# Changing an antibody Fv against a bacterial DUF2442 protein

The target was a bacterial DUF2442 domain-containing protein: MFLHVTEVRYLEGYRLEVSFNDGSIKELDLVNELHGEVFKPLKNIETFKQATVNEETNTIEWPNGADFAPEFLHEIGRDIRQPI

The starting antibody Fv, numbered sequentially along each chain, was: VH: EVQLLESGGGLVQPGGSLRLSCAASGFTSDNGMTSWVRQAPGKGLEWVSSITNANGDTYYADSVKGRFTISRDNSKNTLYLQMNSLRAEDTAVYYCARLDYDDSGPLPFTWVWGQGTTVTVSS VL: QAVLTQPASLSASPGASASLTCTLRSGFDVGQYSIYWYQQKPGSPPQYLLRYKSDSSKQQGSGVPSRFSGSKDASANAGILLISGLQSEDEADYYCMIRDRADEVFGGGTKLTVL

A model of the two together, with the target as the first chain:
Amino acid sequence: MFLHVTEVRYLEGYRLEVSFNDGSIKELDLVNELHGEVFKPLKNIETFKQATVNEETNTIEWPNGADFAPEFLHEIGRDIRQPI
Amino acid sequence: EVQLLESGGGLVQPGGSLRLSCAASGFTSDNGMTSWVRQAPGKGLEWVSSITNANGDTYYADSVKGRFTISRDNSKNTLYLQMNSLRAEDTAVYYCARLDYDDSGPLPFTWVWGQGTTVTVSS
Amino acid sequence: QAVLTQPASLSASPGASASLTCTLRSGFDVGQYSIYWYQQKPGSPPQYLLRYKSDSSKQQGSGVPSRFSGSKDASANAGILLISGLQSEDEADYYCMIRDRADEVFGGGTKLTVL
């Protein structure tokens, strides 16, 4: 089974809530991941909020074509039940 | 082809306990999650609890935390809801509902509902 | 304050259209949520109709006729279920739902009468 992103929701700052096809829900803080030519424009908060699931690639995507692999998001994400 | 069958409902006194079962069949993957959703007589739908199908993470509505426990037995493809310290307001039809992600089809996921089992909490 | 508000009832004539609203409470942005819709007939379990987040992120339930569709009214902070070409069998209760983190949050339901 390939890991898919099924849902994304903007939280605040550079944080997203991401759901996966395995049923897990992760909170992502991407503040330290927005570097380089493709991701640097996402530092604009209004652009960052436009994250959507691309149903052909099954991951999150921004209007400029930036994306992350579902496996990476799953690895760095924090389970929403995990204590801080 | 996919089916959910609830059982274990009945009449119970306040403070009592009851265990509901939800038998699943026809599902081809461990994707998604399974939920208990209840409906009191003449009222709307109320989410009770969920468990992720793959890794077994559990979630509860505030109204049932500490009293209800969702669990599963993968060898029997069966979901359970252990209900303790039952109250009159727990009286409802309890539905099992499963979010099933179909990797092989054009649809990313489908909700499947069972027929429900009735719990009545009354003196 | 309820998270999702639906009108308690709605009436429409056969062949007409019905527009069922699901309004999110202040503090919830309808643009950030998938809106799930369910139909329930008396004595039966709910059945999934469709999910709508945007025109590029939506899903019709298996076997659900295309005359059922979803949309949103951003200015009203509401999800919308449109039923066109109403038939007598569309008379039912309709629930909206959102997933907020792991919580499944239902609206109070709308009873649709087809007269």

Every structure and every effect on binding described here was computed, not measured.

## Trial 1: light Tyr33Thr

The light Tyr33Thr variant's predicted grip on the target was looser than before. In the parent sequence, the best design so far, this CDR-L1 tyrosine lay against target Arg9 and hydrogen-bonded to it. The variant could not be placed reliably, but threonine was probably too short to replace an aromatic ring alongside an arginine. The change was dropped.

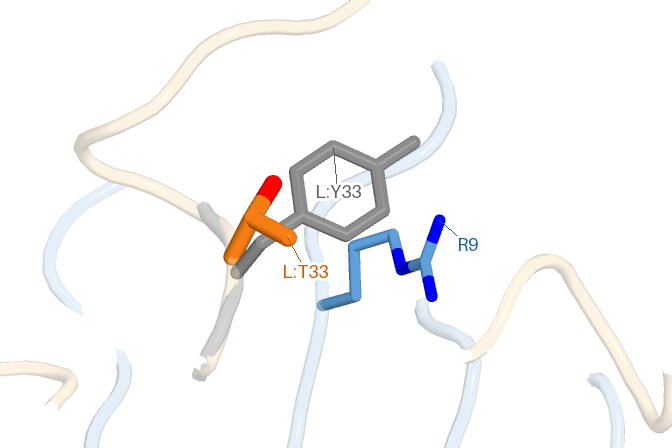
Light Tyr33Thr beside target Arg9, with the old side chain in gray, the new one in orange and the target in blue. Only one of the repeated predictions is pictured each time, with dashes for its possible hydrogen bonds; some don't hold up in repeat predictions, and the text doesn't count them.

## Trial 2: light Arg101Val

Per the model, light Arg101Val probably lowered affinity for the target. This CDR-L3 arginine sat near the like charge of target Arg9, but it also formed a salt bridge with Glu27 and rested against Glu17 and Ile80. No dependable structure emerged for valine. Losing the arginine's charge and reach may have outweighed any relief from repulsion, and arginine stayed.

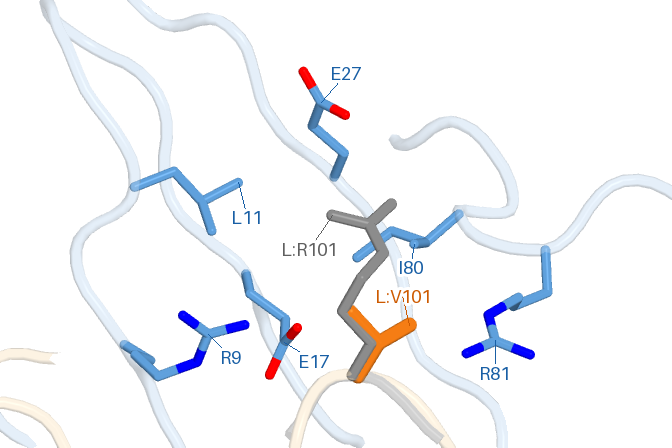
Light Arg101Val among target Arg9, Leu11, Glu17, Glu27, Ile80 and Arg81.

## Trial 3: heavy Gly32Asn

With heavy Gly32Asn, predicted binding went down. The backbone of this CDR-H1 glycine had hydrogen-bonded to the backbone of target Asn21. Glycine permits close approaches and unusual turns, so a side chain may have disturbed that pairing, although the variant's arrangement was too uncertain to tell. Glycine was retained.

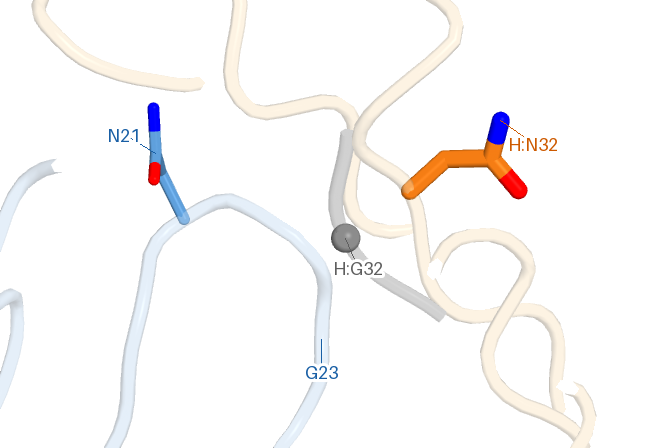
Heavy Gly32Asn, laid onto the parent's pose, near target Asn21 and Gly23.

## Trial 4: light Ser34Gly

The light Ser34Gly variant was expected to bind less avidly than the parent sequence. The CDR-L1 serine had hydrogen-bonded to target Glu7, and glycine has no hydroxyl to offer a carboxylate. That loss was a plausible cause, though there was no trustworthy model of the new complex. The change was discarded.

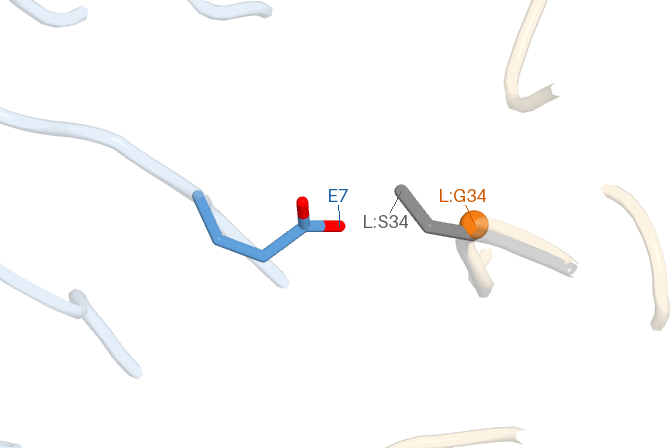
Light Ser34Gly, laid onto the parent's pose, beside target Glu7.

## Trial 5: light Gln32Tyr

By the calculation, light Gln32Tyr would presumably show weaker binding than the parent sequence. This CDR-L1 glutamine had nestled against target Arg9 and Tyr10 and hydrogen-bonded to the Tyr10 backbone. The new contacts were uncertain, but a bulky ring would have difficulty reproducing the bond made by a flexible amide. Glutamine remained.

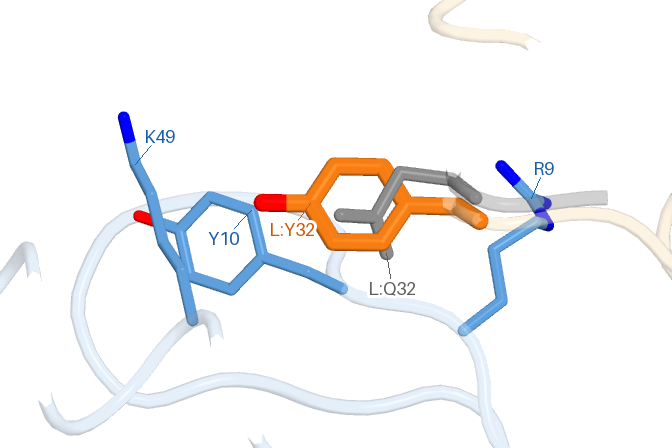
Light Gln32Tyr, laid onto the parent's pose, with target Arg9, Tyr10 and Lys49.

## Trial 6: light Ser57Gly

Introducing light Ser57Gly lowered the binder's computed affinity. In CDR-L2, the serine had made a hydrogen bond to target Glu55. The variant found no convincing placement, so the loss of that bond and a floppier loop were only possible explanations. The starting design remained the parent sequence.

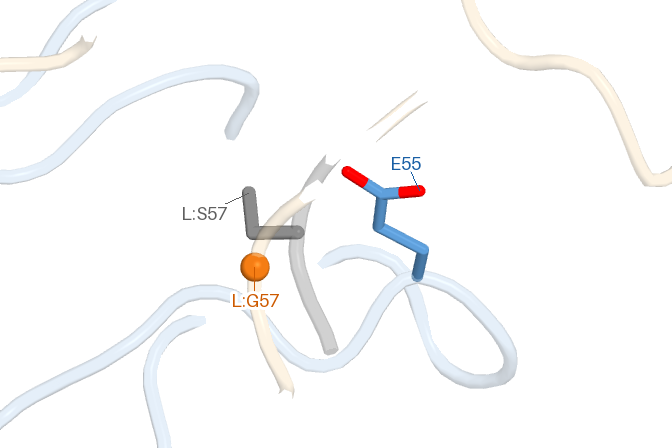
Light Ser57Gly beside target Glu55.

## Trial 7: light Glu104Trp

The light Glu104Trp variant's modelled grip on the target was far tighter than before. Neither glutamate nor tryptophan made a lasting target contact from this CDR-L3 position. Elsewhere, light Arg101 gained a salt bridge with target Glu17, while heavy Ala54 lost its packing against target Asp22.

The benefit therefore appeared indirect. Removing a nearby negative charge may have freed light Arg101 to engage the target, or the large ring may have steadied the loop; the contacts did not settle which. The variant became the parent sequence.

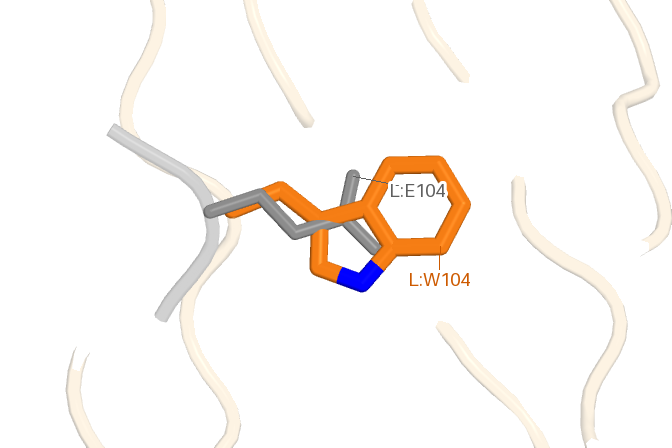
Light Glu104Trp, with no target residue close enough to be drawn.

## Trial 8: light Lys53Gln

Per the model, light Lys53Gln probably lowered affinity by a wide margin. The CDR-L2 lysine had formed a salt bridge with target Glu7 and a hydrogen bond to the backbone of target Val8, whereas glutamine held no stable contact. Light Tyr36 picked up a hydrogen bond to Glu7, but a neutral donor was apparently a poor substitute for the charged amine. Lysine was kept.

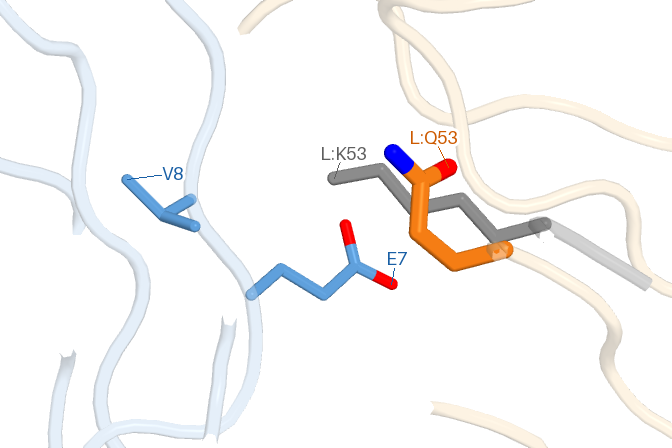
Light Lys53Gln with target Glu7 and Val8.

## Trial 9: light Lys53Asn

With light Lys53Asn, predicted binding went down sharply. Asparagine is neutral like glutamine and shorter still, and this complex could not be modelled with confidence. Together, the two substitutions suggested that engaging target Glu7 and Val8 depended on a positive charge at the end of a long side chain. The parent sequence stood.

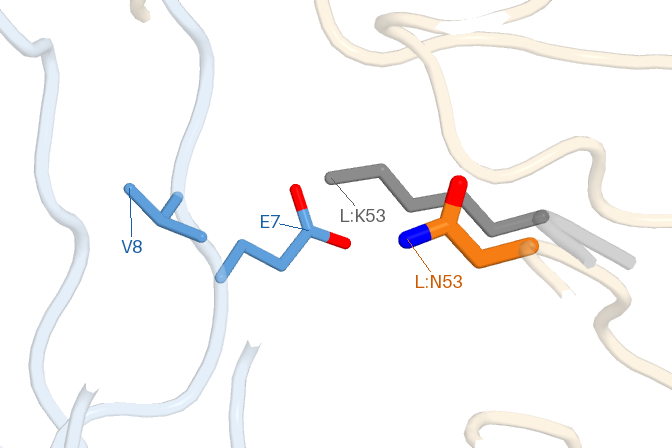
Light Lys53Asn with target Glu7 and Val8.

## Trial 10: light Ser34Met

The light Ser34Met variant was predicted to bind less avidly than the parent sequence and was set aside. Methionine pressed against target Glu7 where serine had hydrogen-bonded to it, and light Tyr36 gained a hydrogen bond to that glutamate. However, the salt bridges from light Lys53 to target Glu7 and from light Arg51 to target Glu55 disappeared, as did the packing of heavy Leu107 against target Thr6. Since glycine had also fared worse, the position seemed to suit a small polar side chain.

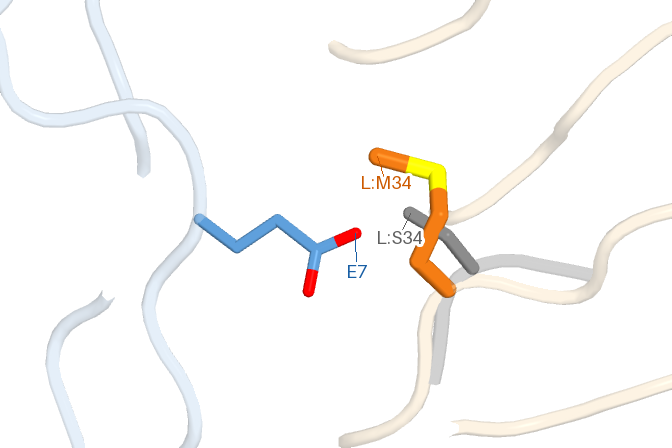
Light Ser34Met beside target Glu7.

## Trial 11: light Arg99Ile

By the calculation, light Arg99Ile would presumably show much weaker binding than the parent sequence. Both residues only grazed target Ile25 from CDR-L3, so direct contact did not explain the drop.

Farther away, heavy Asp57 lost its salt bridge and packing with target Arg81, and light Arg101 lost its salt bridge with target Glu17. In exchange, heavy Asn31 and Ala54 settled against target Asn21 and Asp22, respectively, and light Arg51 formed a salt bridge with target Glu7. Such scattered shifts suggested that light Arg99 helped organize the wider interface, and it was retained.

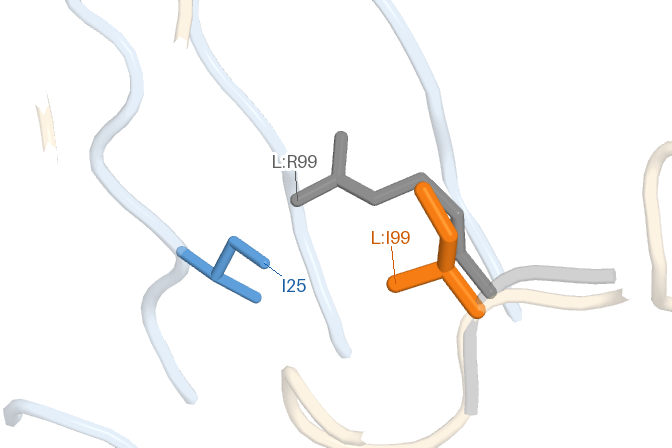
Light Arg99Ile near target Ile25.

## Trial 12: light Arg101Gly

Introducing light Arg101Gly lowered the binder's predicted affinity. In the current parent, the arginine formed salt bridges with target Glu17 and Glu27 and leaned on Ile80, despite the nearby positive charges of Arg9 and Arg78. Glycine merely brushed target Arg9, Glu17, Ile25 and Ile80. As with valine, the attractions given up seemed worth more than the repulsion avoided, and the change was dropped.

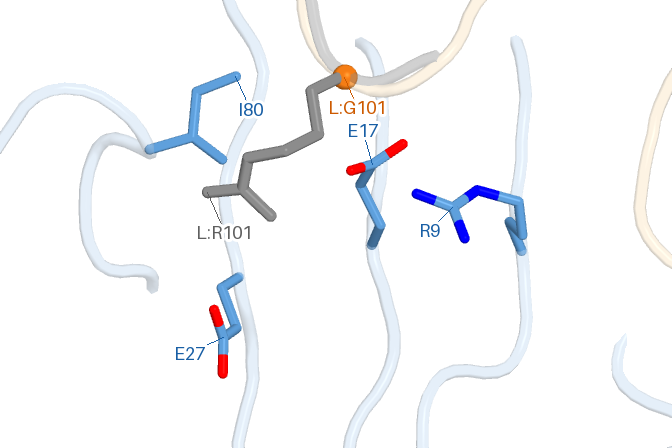
Light Arg101Gly among target Arg9, Glu17, Glu27 and Ile80.

## Trial 13: heavy Asn31Gly

The heavy Asn31Gly variant's computed grip on the target was tighter than before. The CDR-H1 asparagine had rested against target Met1, while glycine only skimmed Met1 and Asn21, so the contacts did not account for the gain. Extra backbone freedom may have eased the pairing of neighbouring heavy Gly32 with target Asn21. The change joined light Glu104Trp in the parent sequence.

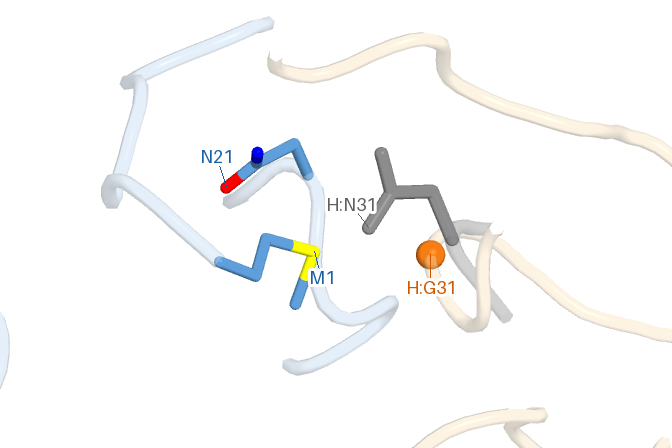
Heavy Asn31Gly near target Met1 and Asn21.

## Trial 14: heavy Met33Ser

Per the model, heavy Met33Ser probably lowered affinity for the target. This CDR-H1 methionine had covered target Gly23, and serine made no persistent contact. A target glycine leaves its backbone exposed, and a long nonpolar side chain could presumably reach that surface where a short polar one could not. Methionine stayed.

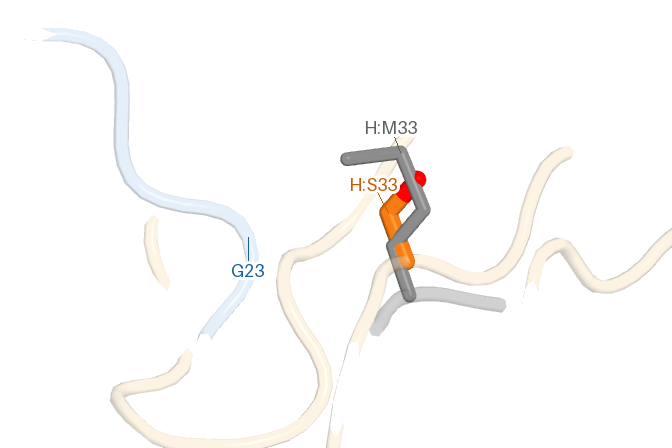
Heavy Met33Ser beside target Gly23.

## Trial 15: heavy Asp103Ser

With heavy Asp103Ser, predicted binding essentially stayed put. The CDR-H3 aspartate had made only glancing contact with target Met1, whereas serine sat more closely against it. Neither the lost charge nor the closer fit at the end of the target chain seemed to matter much. The change was not carried forward.

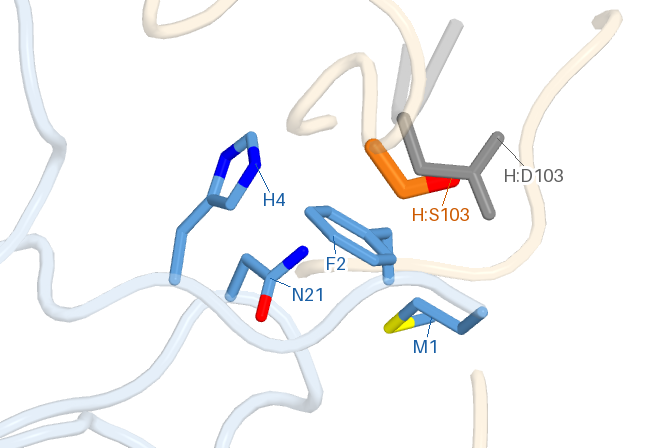
Heavy Asp103Ser with target Met1, Phe2, His4 and Asn21.

## Trial 16: light Ser56His

The light Ser56His variant was expected to bind about as well as the parent sequence. Serine and histidine alike scarcely reached target Glu55 from this CDR-L2 position, which suggested room for a larger residue but little for it to do. The parent sequence was unchanged.

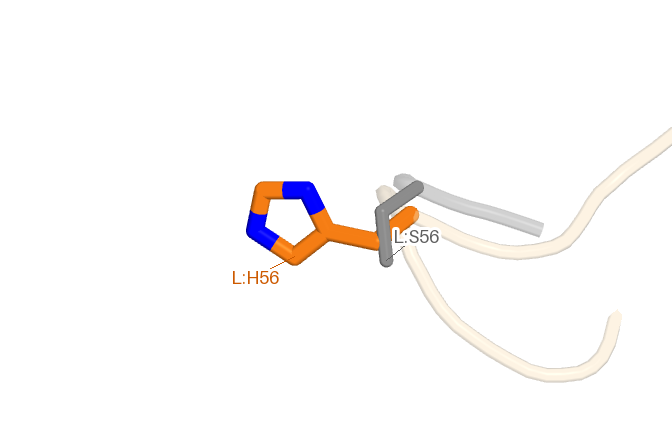
Light Ser56His, with no target residue close enough to be drawn.

## The resulting design

The best design combined light Glu104Trp with heavy Asn31Gly: VH: EVQLLESGGGLVQPGGSLRLSCAASGFTSDGGMTSWVRQAPGKGLEWVSSITNANGDTYYADSVKGRFTISRDNSKNTLYLQMNSLRAEDTAVYYCARLDYDDSGPLPFTWVWGQGTTVTVSS VL: QAVLTQPASLSASPGASASLTCTLRSGFDVGQYSIYWYQQKPGSPPQYLLRYKSDSSKQQGSGVPSRFSGSKDASANAGILLISGLQSEDEADYYCMIRDRADWVFGGGTKLTVL

It was predicted to bind far better than the starting design, with moderate confidence in the modelled interface.

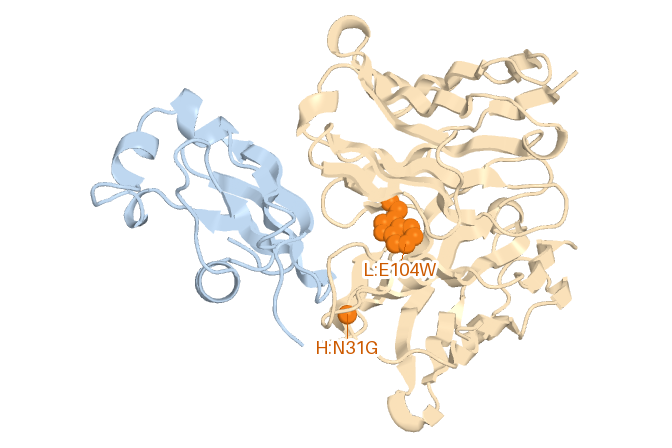
The whole final complex, with the target in pale blue, the binder in pale orange and the side chains that differ from the start as orange spheres.

## What this target wants from a binder

On the light chain, the predictions favored long, positively charged side chains facing the target's glutamates. Light Lys53 at target Glu7 and Val8 was especially sensitive, and light Arg101, which finally contacted target Glu17 and Ile80, outperformed valine and glycine. Framework light Arg51 paired with target Glu55 but was never varied. Small hydroxyl donors were preferred at light Ser34 and Ser57, facing target Glu7 and Glu55, as were the amide of light Gln32 and the ring of light Tyr33 around target Arg9.

On the heavy chain, the predictions favored glycines at positions 31 and 32 near target Asn21, followed by the long, nonpolar Met33 over target Gly23. Heavy Thr52 also met Gly23, heavy Asp57 and Tyr59 held target Arg81, and heavy Tyr101 and Leu107 lay against target Thr6, though no alternatives were tried at these positions.

Residues with little or no target contact mattered too: the models strongly preferred tryptophan over glutamate at light 104, and arginine over isoleucine at light 99. They argued against neutralizing light Lys53, Arg99 or Arg101, trimming side chains that hydrogen-bonded to the target, and adding bulk at heavy Gly32, light Gln32 or light Ser34.